# Shaping a minibinder against a helix-hairpin-helix protein

The target is a helix-hairpin-helix domain-containing protein from Deinococcus.

Target sequence: MTTRILLALSAALLLAGPAQAQTIVCKAPININTATAAQLKAIGLGPKLIDEVHEYRPFKNAAHVKKEMGKYMKAASLTKFLTCIKFK

Starting binder sequence: QLSSDSFFDLVYRALEKIAEKNGVTITKEIAEDLFEILIKNENMEAAEKIREKLESKGVNISEDAFADFLVVLYDAKIDEEALIEYLQAQ

Folding the sequences together gives this model.
Amino acid sequence: MTTRILLALSAALLLAGPAQAQTIVCKAPININTATAAQLKAIGLGPKLIDEVHEYRPFKNAAHVKKEMGKYMKAASLTKFLTCIKFK
Amino acid sequence: QLSSDSFFDLVYRALEKIAEKNGVTITKEIAEDLFEILIKNENMEAAEKIREKLESKGVNISEDAFADFLVVLYDAKIDEEALIEYLQAQ
């Protein structure tokens, strides 16, 4: 019984963690297929989204990005991310 | 290879389908205005200008629909020559 309570508190902390992936800051376009993890982090991607980039690169187009990454981003963040990337 | 007219129709139909799911309609003229914005601007600047154009025409769509619009438009811009050819023929 008490173990479920501790896991529930841990789950609440995990739910708060994705908020950091909601803020995309883009000074200049980055190449999603060659960018380093540091560059991806600098524009605001959290660890989960950086893992998705590494897993699915090379991306050919914005539709592919949305298909593989869109479910982890709010629409406003996805919009900013799409405006920040290029493919070549 | 698709002609510029056929390419435009493909992109327009994709945008229209997204708009219909949001209870609104876009015209070919609105789609042409969006293409002009894409060609004249970098993607970073184009998104806000597209949003402003849609609002000025009374086209109200959700944030999810707007993201879908940008997917369609940015992918269409990969073949920028077809967009330019279509617009020049108008």

All structures and binding outcomes here are predictions, untested by experiment.

## The binder's loop and helix 3

Design 1 applies N43G+M44N+L70I to the starting binder, our initial reference, and predicted affinity decreases. Binder M44, in helix 3, lies against target C26, A28, P29 and T83, whereas asparagine hydrogen-bonds to target T83 and the K80 backbone. In helix 4, binder position 70 shifts from target T79 to L82, which binder Y74 stops touching. Lost nonpolar contact may outweigh the new bonds in this combination.

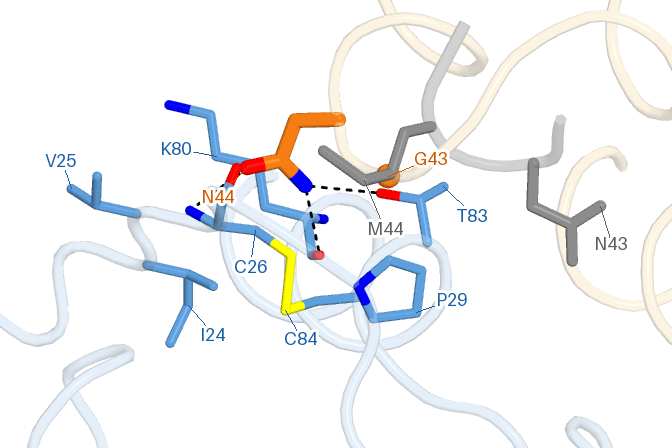
M44N and N43G near target C26, K80 and T83, with old side chains gray, new ones orange and target residues blue. Dashes in these pictures mark polar contacts in a single prediction; the description keeps to bonds found in a majority of the models.

## The face of binder helix 4

Design 2, E63Y+D64N+D68E+L70M, is strongly disfavored by the calculation. In the reference, binder E63 and D64 only graze the target, while D68 forms a salt bridge with target K66 and binder L70 rests on target T79. The variant has no reliably modelled complex, so the cause stays open.

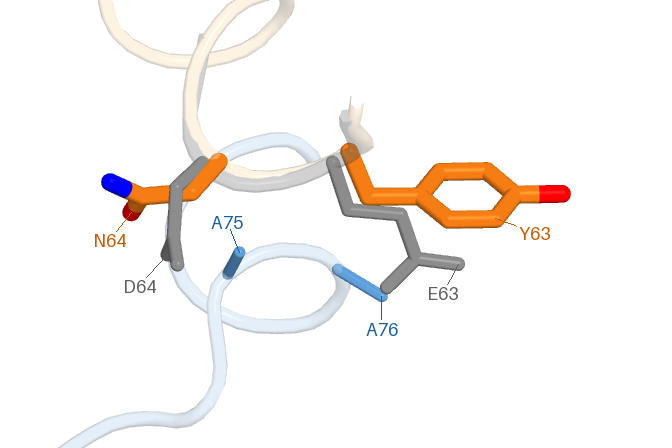
E63Y and D64N overlaid on the reference pose beside target A75 and A76.

With M44S+A67S+V71L+I78K, design 3 shows a steep decrease in predicted affinity. Its placement is uncertain, but serine probably cannot cover the surface that binder M44 does. Leucine may also fit poorly where binder V71 nestles among target A62, A63 and K66.

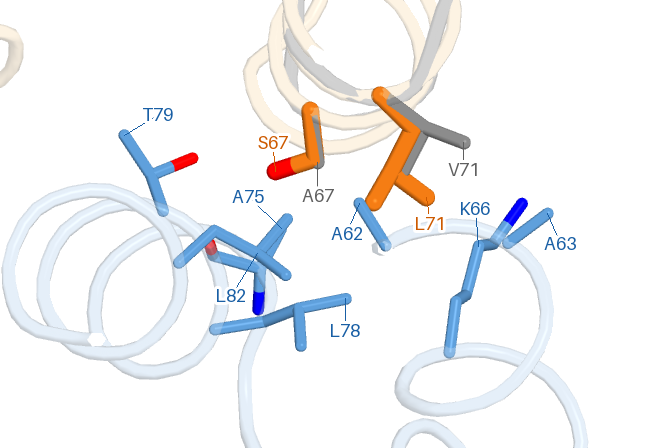
V71L and A67S on the reference pose, with target A62, K66 and L78.

Design 4 carries F66I+V71E+Y74I+I78L and is heavily disfavored by the calculation. It removes the binder's aromatic rings from target T79, L82 and T83, and puts a charge at the packed position 71. Burying a carboxylate is usually costly, though no dependable structure emerges to show it here.

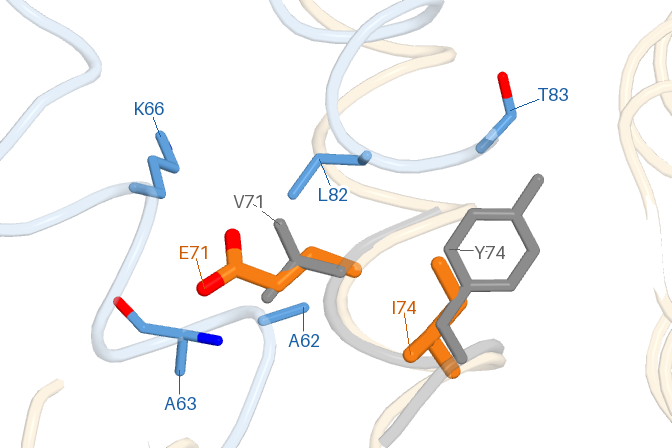
V71E and Y74I on the reference pose, near target A62, K66, L82 and T83.

For design 5, D64E+F66L+D75S, predicted affinity decreases sharply, and no clear binding mode is found. Binder D75 hydrogen-bonds to the backbone of target A62 and A63 at the start of a helix, where exposed amides suit a negative charge. A short, neutral serine would plausibly cap that helix less well.

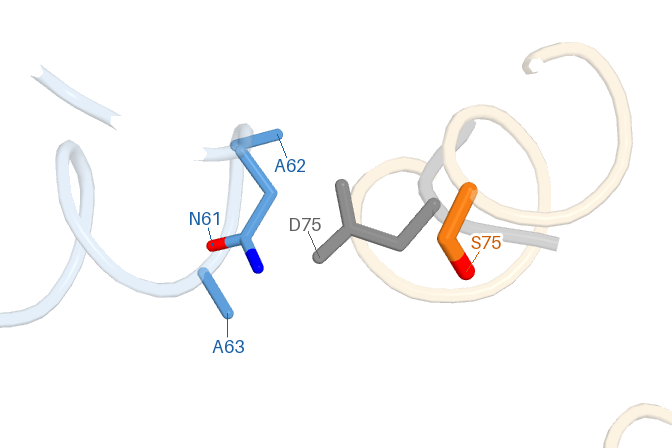
D75S beside target N61, A62 and A63.

Design 6, D68F+L70H+V71I, is strongly disfavored by the calculation. Phenylalanine cannot keep the salt bridge to target K66, and histidine brings polarity to the leucine site facing target T79. Either could matter, but the modelled arrangement is too uncertain to tell.

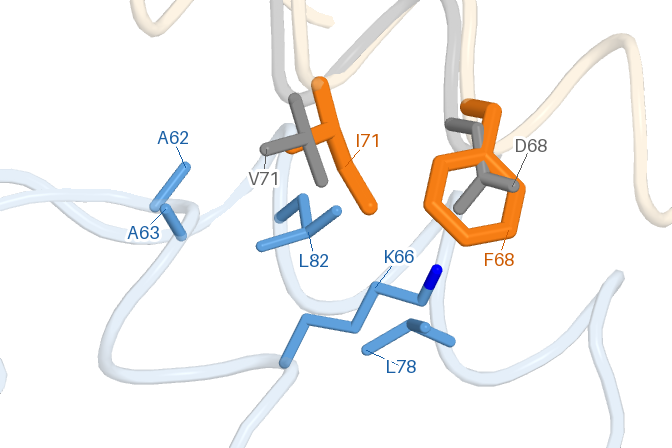
V71I and D68F on the reference pose, with target A62, A63 and K66.

The swaps F66K+A67V+V71L in design 7 greatly decrease predicted affinity. Lysine replaces a ring lying on target T79, while binder positions 67 and 71, one turn apart, both grow. Lost packing or crowding could be responsible, as the binder no longer docks convincingly.

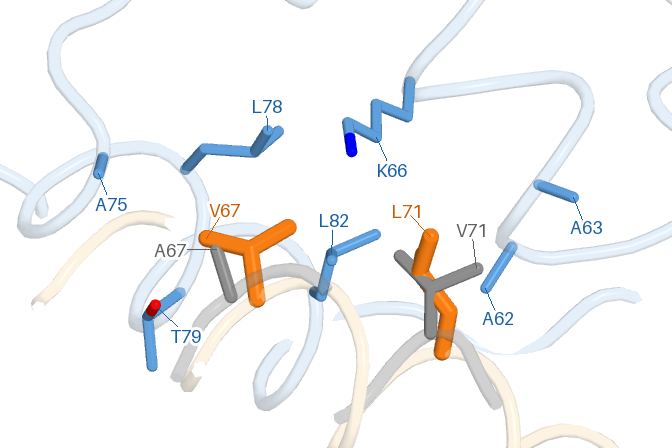
V71L and A67V among target A62, K66, A75 and L78.

## Around target C26 and T83

Design 8 combines N43G+M44N+Y74V, and predicted affinity increases. Binder G43 makes backbone hydrogen bonds to target T83, which asparagine only brushed. Binder N44 trades methionine's packing for contact with target V25 and hydrogen bonds to the C26 and K80 backbone. Binder V74 touches target A62 and L82, while binder E42 gains target A28 and P29, and binder A47 gains target T83.

Design 1 shares two of these swaps, so the difference lies in shrinking Y74, keeping L70, or both. Perhaps the smaller valine lets the loop settle against the target. Design 8 becomes the reference.

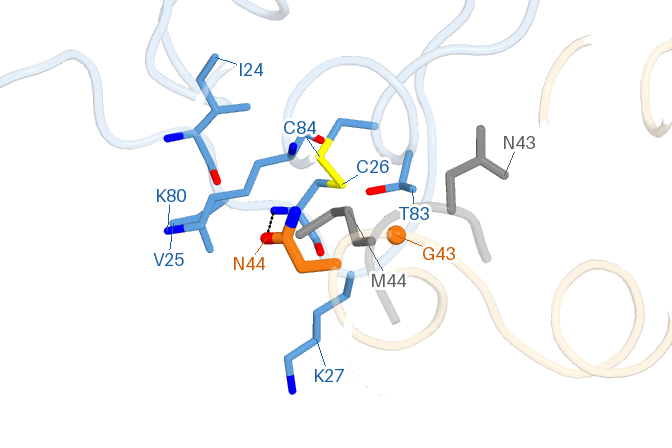
M44N and N43G near target V25, C26 and T83, with the old binder laid onto the new pose.

In design 9, E63K+L70V+D75G, predicted affinity decreases steeply, leaving no trustworthy pose. Glycine removes the carboxylate that caps target A62 and A63, and valine has less reach toward target T79 and T83. The binder's charge beside target A75 and A76 also reverses, so several causes are possible.

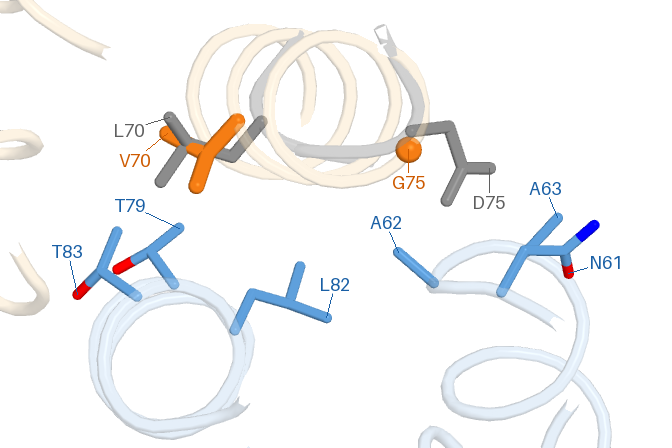
L70V and D75G on the reference pose, with target A62, A63, T79 and T83.

Design 10, D64W+F66Y+V74W, is heavily disfavored by the calculation. Binder W64 gains packing against target K66, A75 and L78, and binder W74 hydrogen-bonds to the target L82 backbone. However, binder N44 loses target V25 and its backbone-to-backbone bond with C26, and binder E42 leaves target A28. Added bulk on helix 4 seems to disturb the loop region.

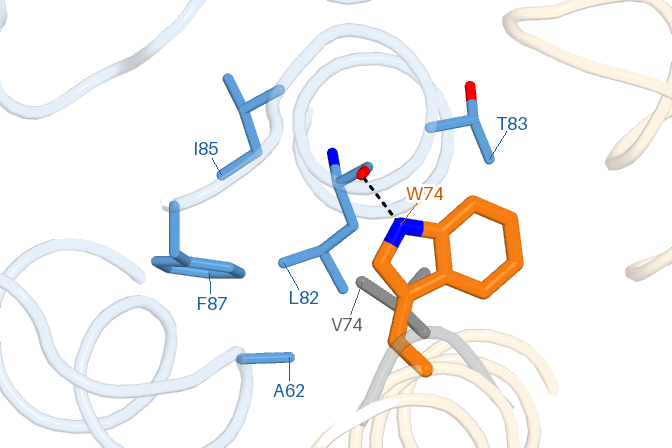
V74W among target A62, L82, T83 and F87.

Design 11 introduces G43N+N44M+R51E+I78Q, and predicted affinity decreases. Restoring the original binder residues at 43 and 44 retains some packing but forfeits the hydrogen bonds to target T83, C26 and K80. This suggests that those bonds matter, although binder position 78 also loses target N61. Binder position 51 has no stable contact with either side chain.

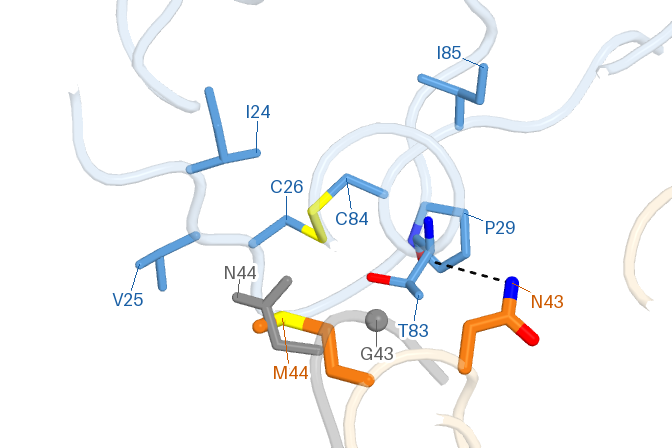
N44M and G43N beside target V25, C26 and T83.

## Along the target's helices and flanking loops

Design 12, A47L+L70I+D75E, is strongly disfavored by the calculation. Binder E75 keeps the helix cap, L47 spreads over target T79, K80 and T83, and binder E85 gains a salt bridge to target K60. Meanwhile, binder position 70 exchanges target T83 for L82, and binder residues 42 to 44 lose contacts with target A28, T83 and V25. These mixed changes do not readily explain so large an effect.

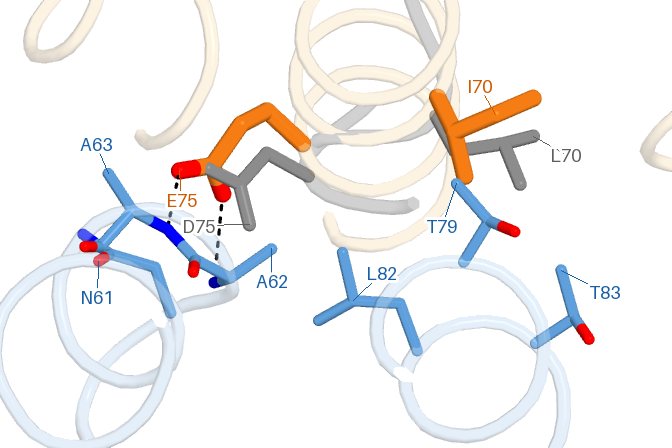
D75E and L70I with target A62, A63, T79 and L82.

With N44R+A67Y+D68S+L70K in design 13, predicted affinity decreases greatly. The binder gives up the asparagine bonded to target C26 and K80 and the aspartate paired with target K66. It also adds two positive charges near a lysine-rich surface. Repulsion is plausible, but the complex cannot be modelled with confidence.

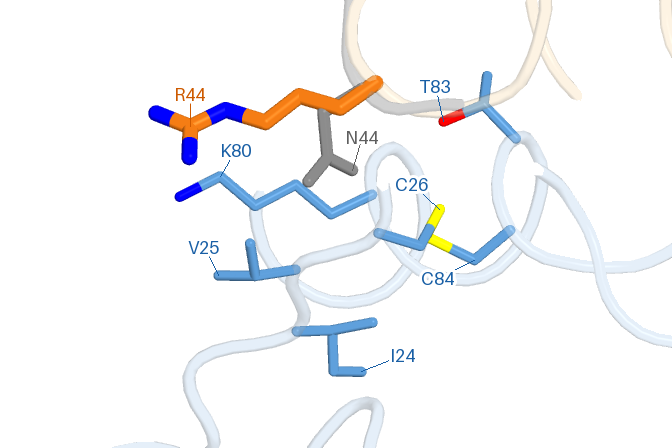
N44R on the reference pose, near target V25, C26 and K80.

Design 14, N44V+E63V+V71L+I78W, is disfavored by the calculation by a wide margin. Valine at binder position 44 cannot make side-chain hydrogen bonds, and tryptophan may crowd the site between target N61 and F87. Without a settled pose, both explanations remain guesses.

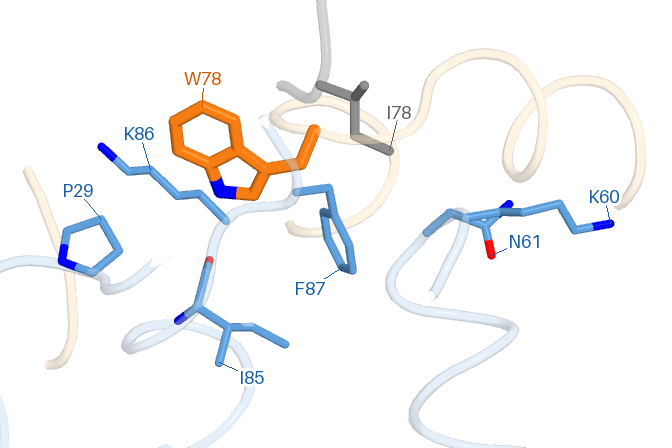
I78W on the reference pose, beside target K60, N61 and F87.

Design 15, N22D+I78Q+A89E, leaves predicted affinity essentially unchanged, and design 8 remains the reference. Binder Q78 keeps target F87 and exchanges packing against N61 for a hydrogen bond to the K60 backbone, apparently an even trade. Binder A47 loses target T83, while binder positions 22 and 89 make no lasting contact.

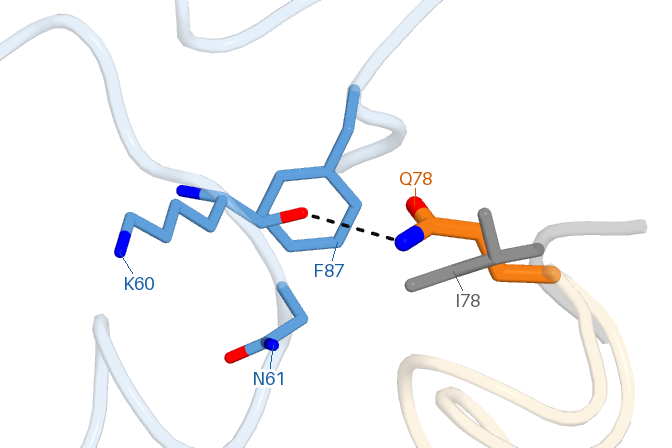
I78Q with target K60, N61 and F87.

Design 16, E42P+A47L+F66L+I78Q, is favored by the calculation and becomes the reference. Binder position 47 moves from target T83 to T79 and K80, while binder P42, L66 and Q78 keep target A28, T79 and F87, respectively. Binder N44 and E63 gain hydrogen bonds to target T83 and T79, and binder A67 meets target L78, though a few other contacts lapse.

Proline may stiffen the loop as the leucines cover the target helix. The other three swaps each appear in earlier designs that bring no gain, so none can be credited alone.

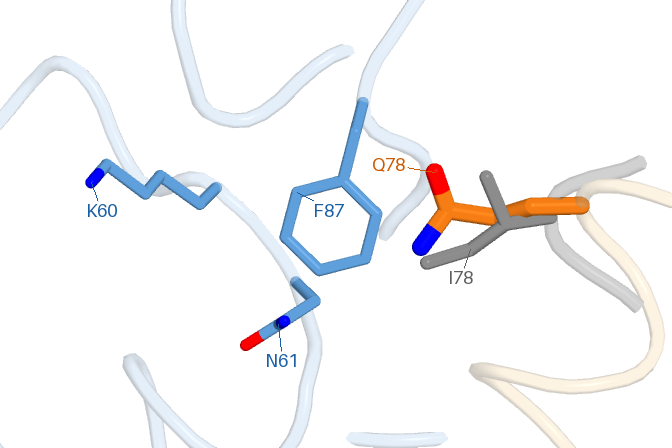
I78Q beside target K60, N61 and F87.

Adding A67V+D79A+A89E in design 17 increases predicted affinity, and all three swaps enter the reference. Where binder A67 packed only against target L78, valine reaches target K66, A75, L78 and T79, although binder E63 loosens its hold on A75 and T79. Binder positions 79 and 89 lack steady contacts, making valine the likeliest contributor. Its presence in design 7 suggests that any benefit depends on its neighbors.

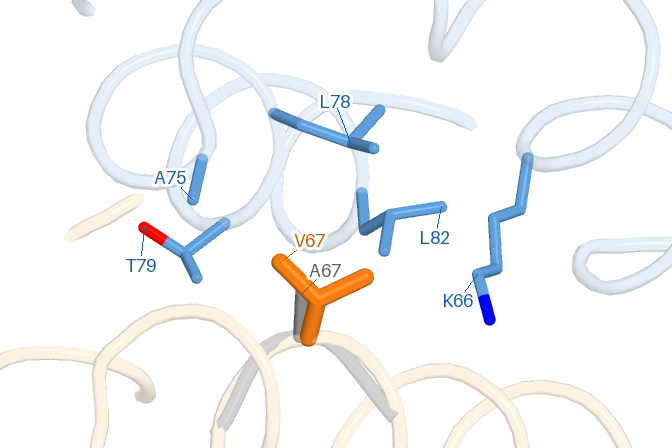
A67V among target K66, A75, L78 and T79.

Design 18, P42Q+E63I+L66A+V67E, is strongly disfavored by the calculation. Glutamate puts a charge in the site that binder V67 fills, alanine offers less surface to target T79, and the loop loses its proline beside target A28. No reliable structure is available to separate these effects.

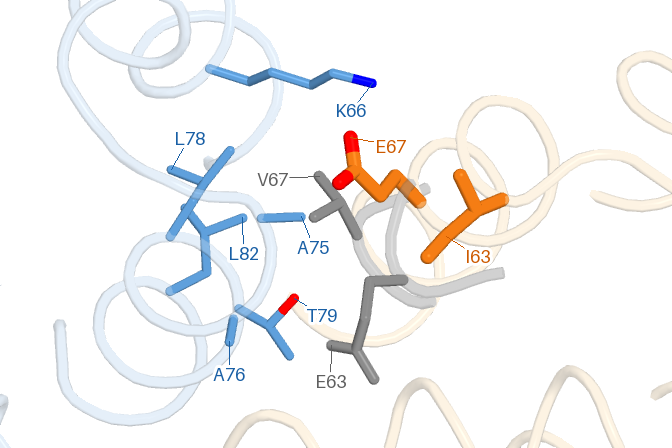
V67E and E63I near target K66, A75, A76 and L78.

## The interface as a whole

Design 17 is the best overall, with predicted affinity far above that of the starting binder. It carries E42P+N43G+M44N+A47L+F66L+A67V+Y74V+I78Q+D79A+A89E.

Final binder sequence: QLSSDSFFDLVYRALEKIAEKNGVTITKEIAEDLFEILIKNPGNEALEKIREKLESKGVNISEDALVDFLVVLVDAKQAEEALIEYLQEQ

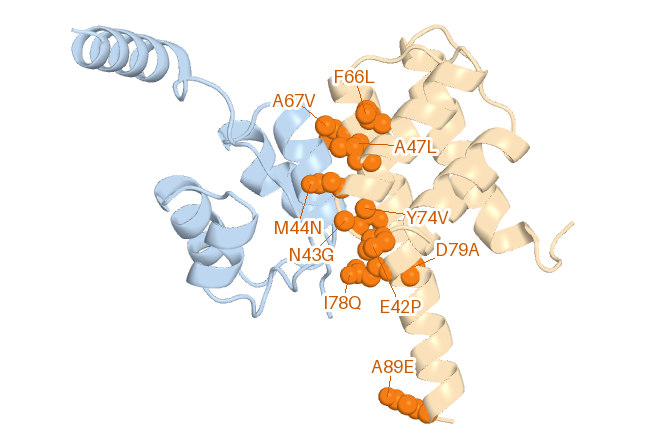
The final complex, with the target pale blue, the binder pale orange and side chains that differ from the start as orange spheres.

The predictions favor a binder face of medium-sized aliphatic side chains. Leucines at 47, 66 and 70 surround target T79, and valines at 67, 71 and 74 cover the surface formed by target A62, A63, K66 and L78.

Polar contacts frame this core. Binder D68 pairs with target K66, and binder D75 caps the target helix at A62 and A63. With L70 and V74 in place, binder G43 and N44 suit the region around target C26, K80 and T83, with P42 alongside. Binder position 78 appears to accept either isoleucine or glutamine against target F87.

The calculation disfavors combinations that put charges or bulky rings into the core, or that strip away the hydrogen bonds of binder N44. Every design that alters binder D68, L70, V71 or D75 is also disfavored, even when the swap is conservative. Because those swaps always come with others, keeping these four residues is a sensible default rather than a demonstrated requirement.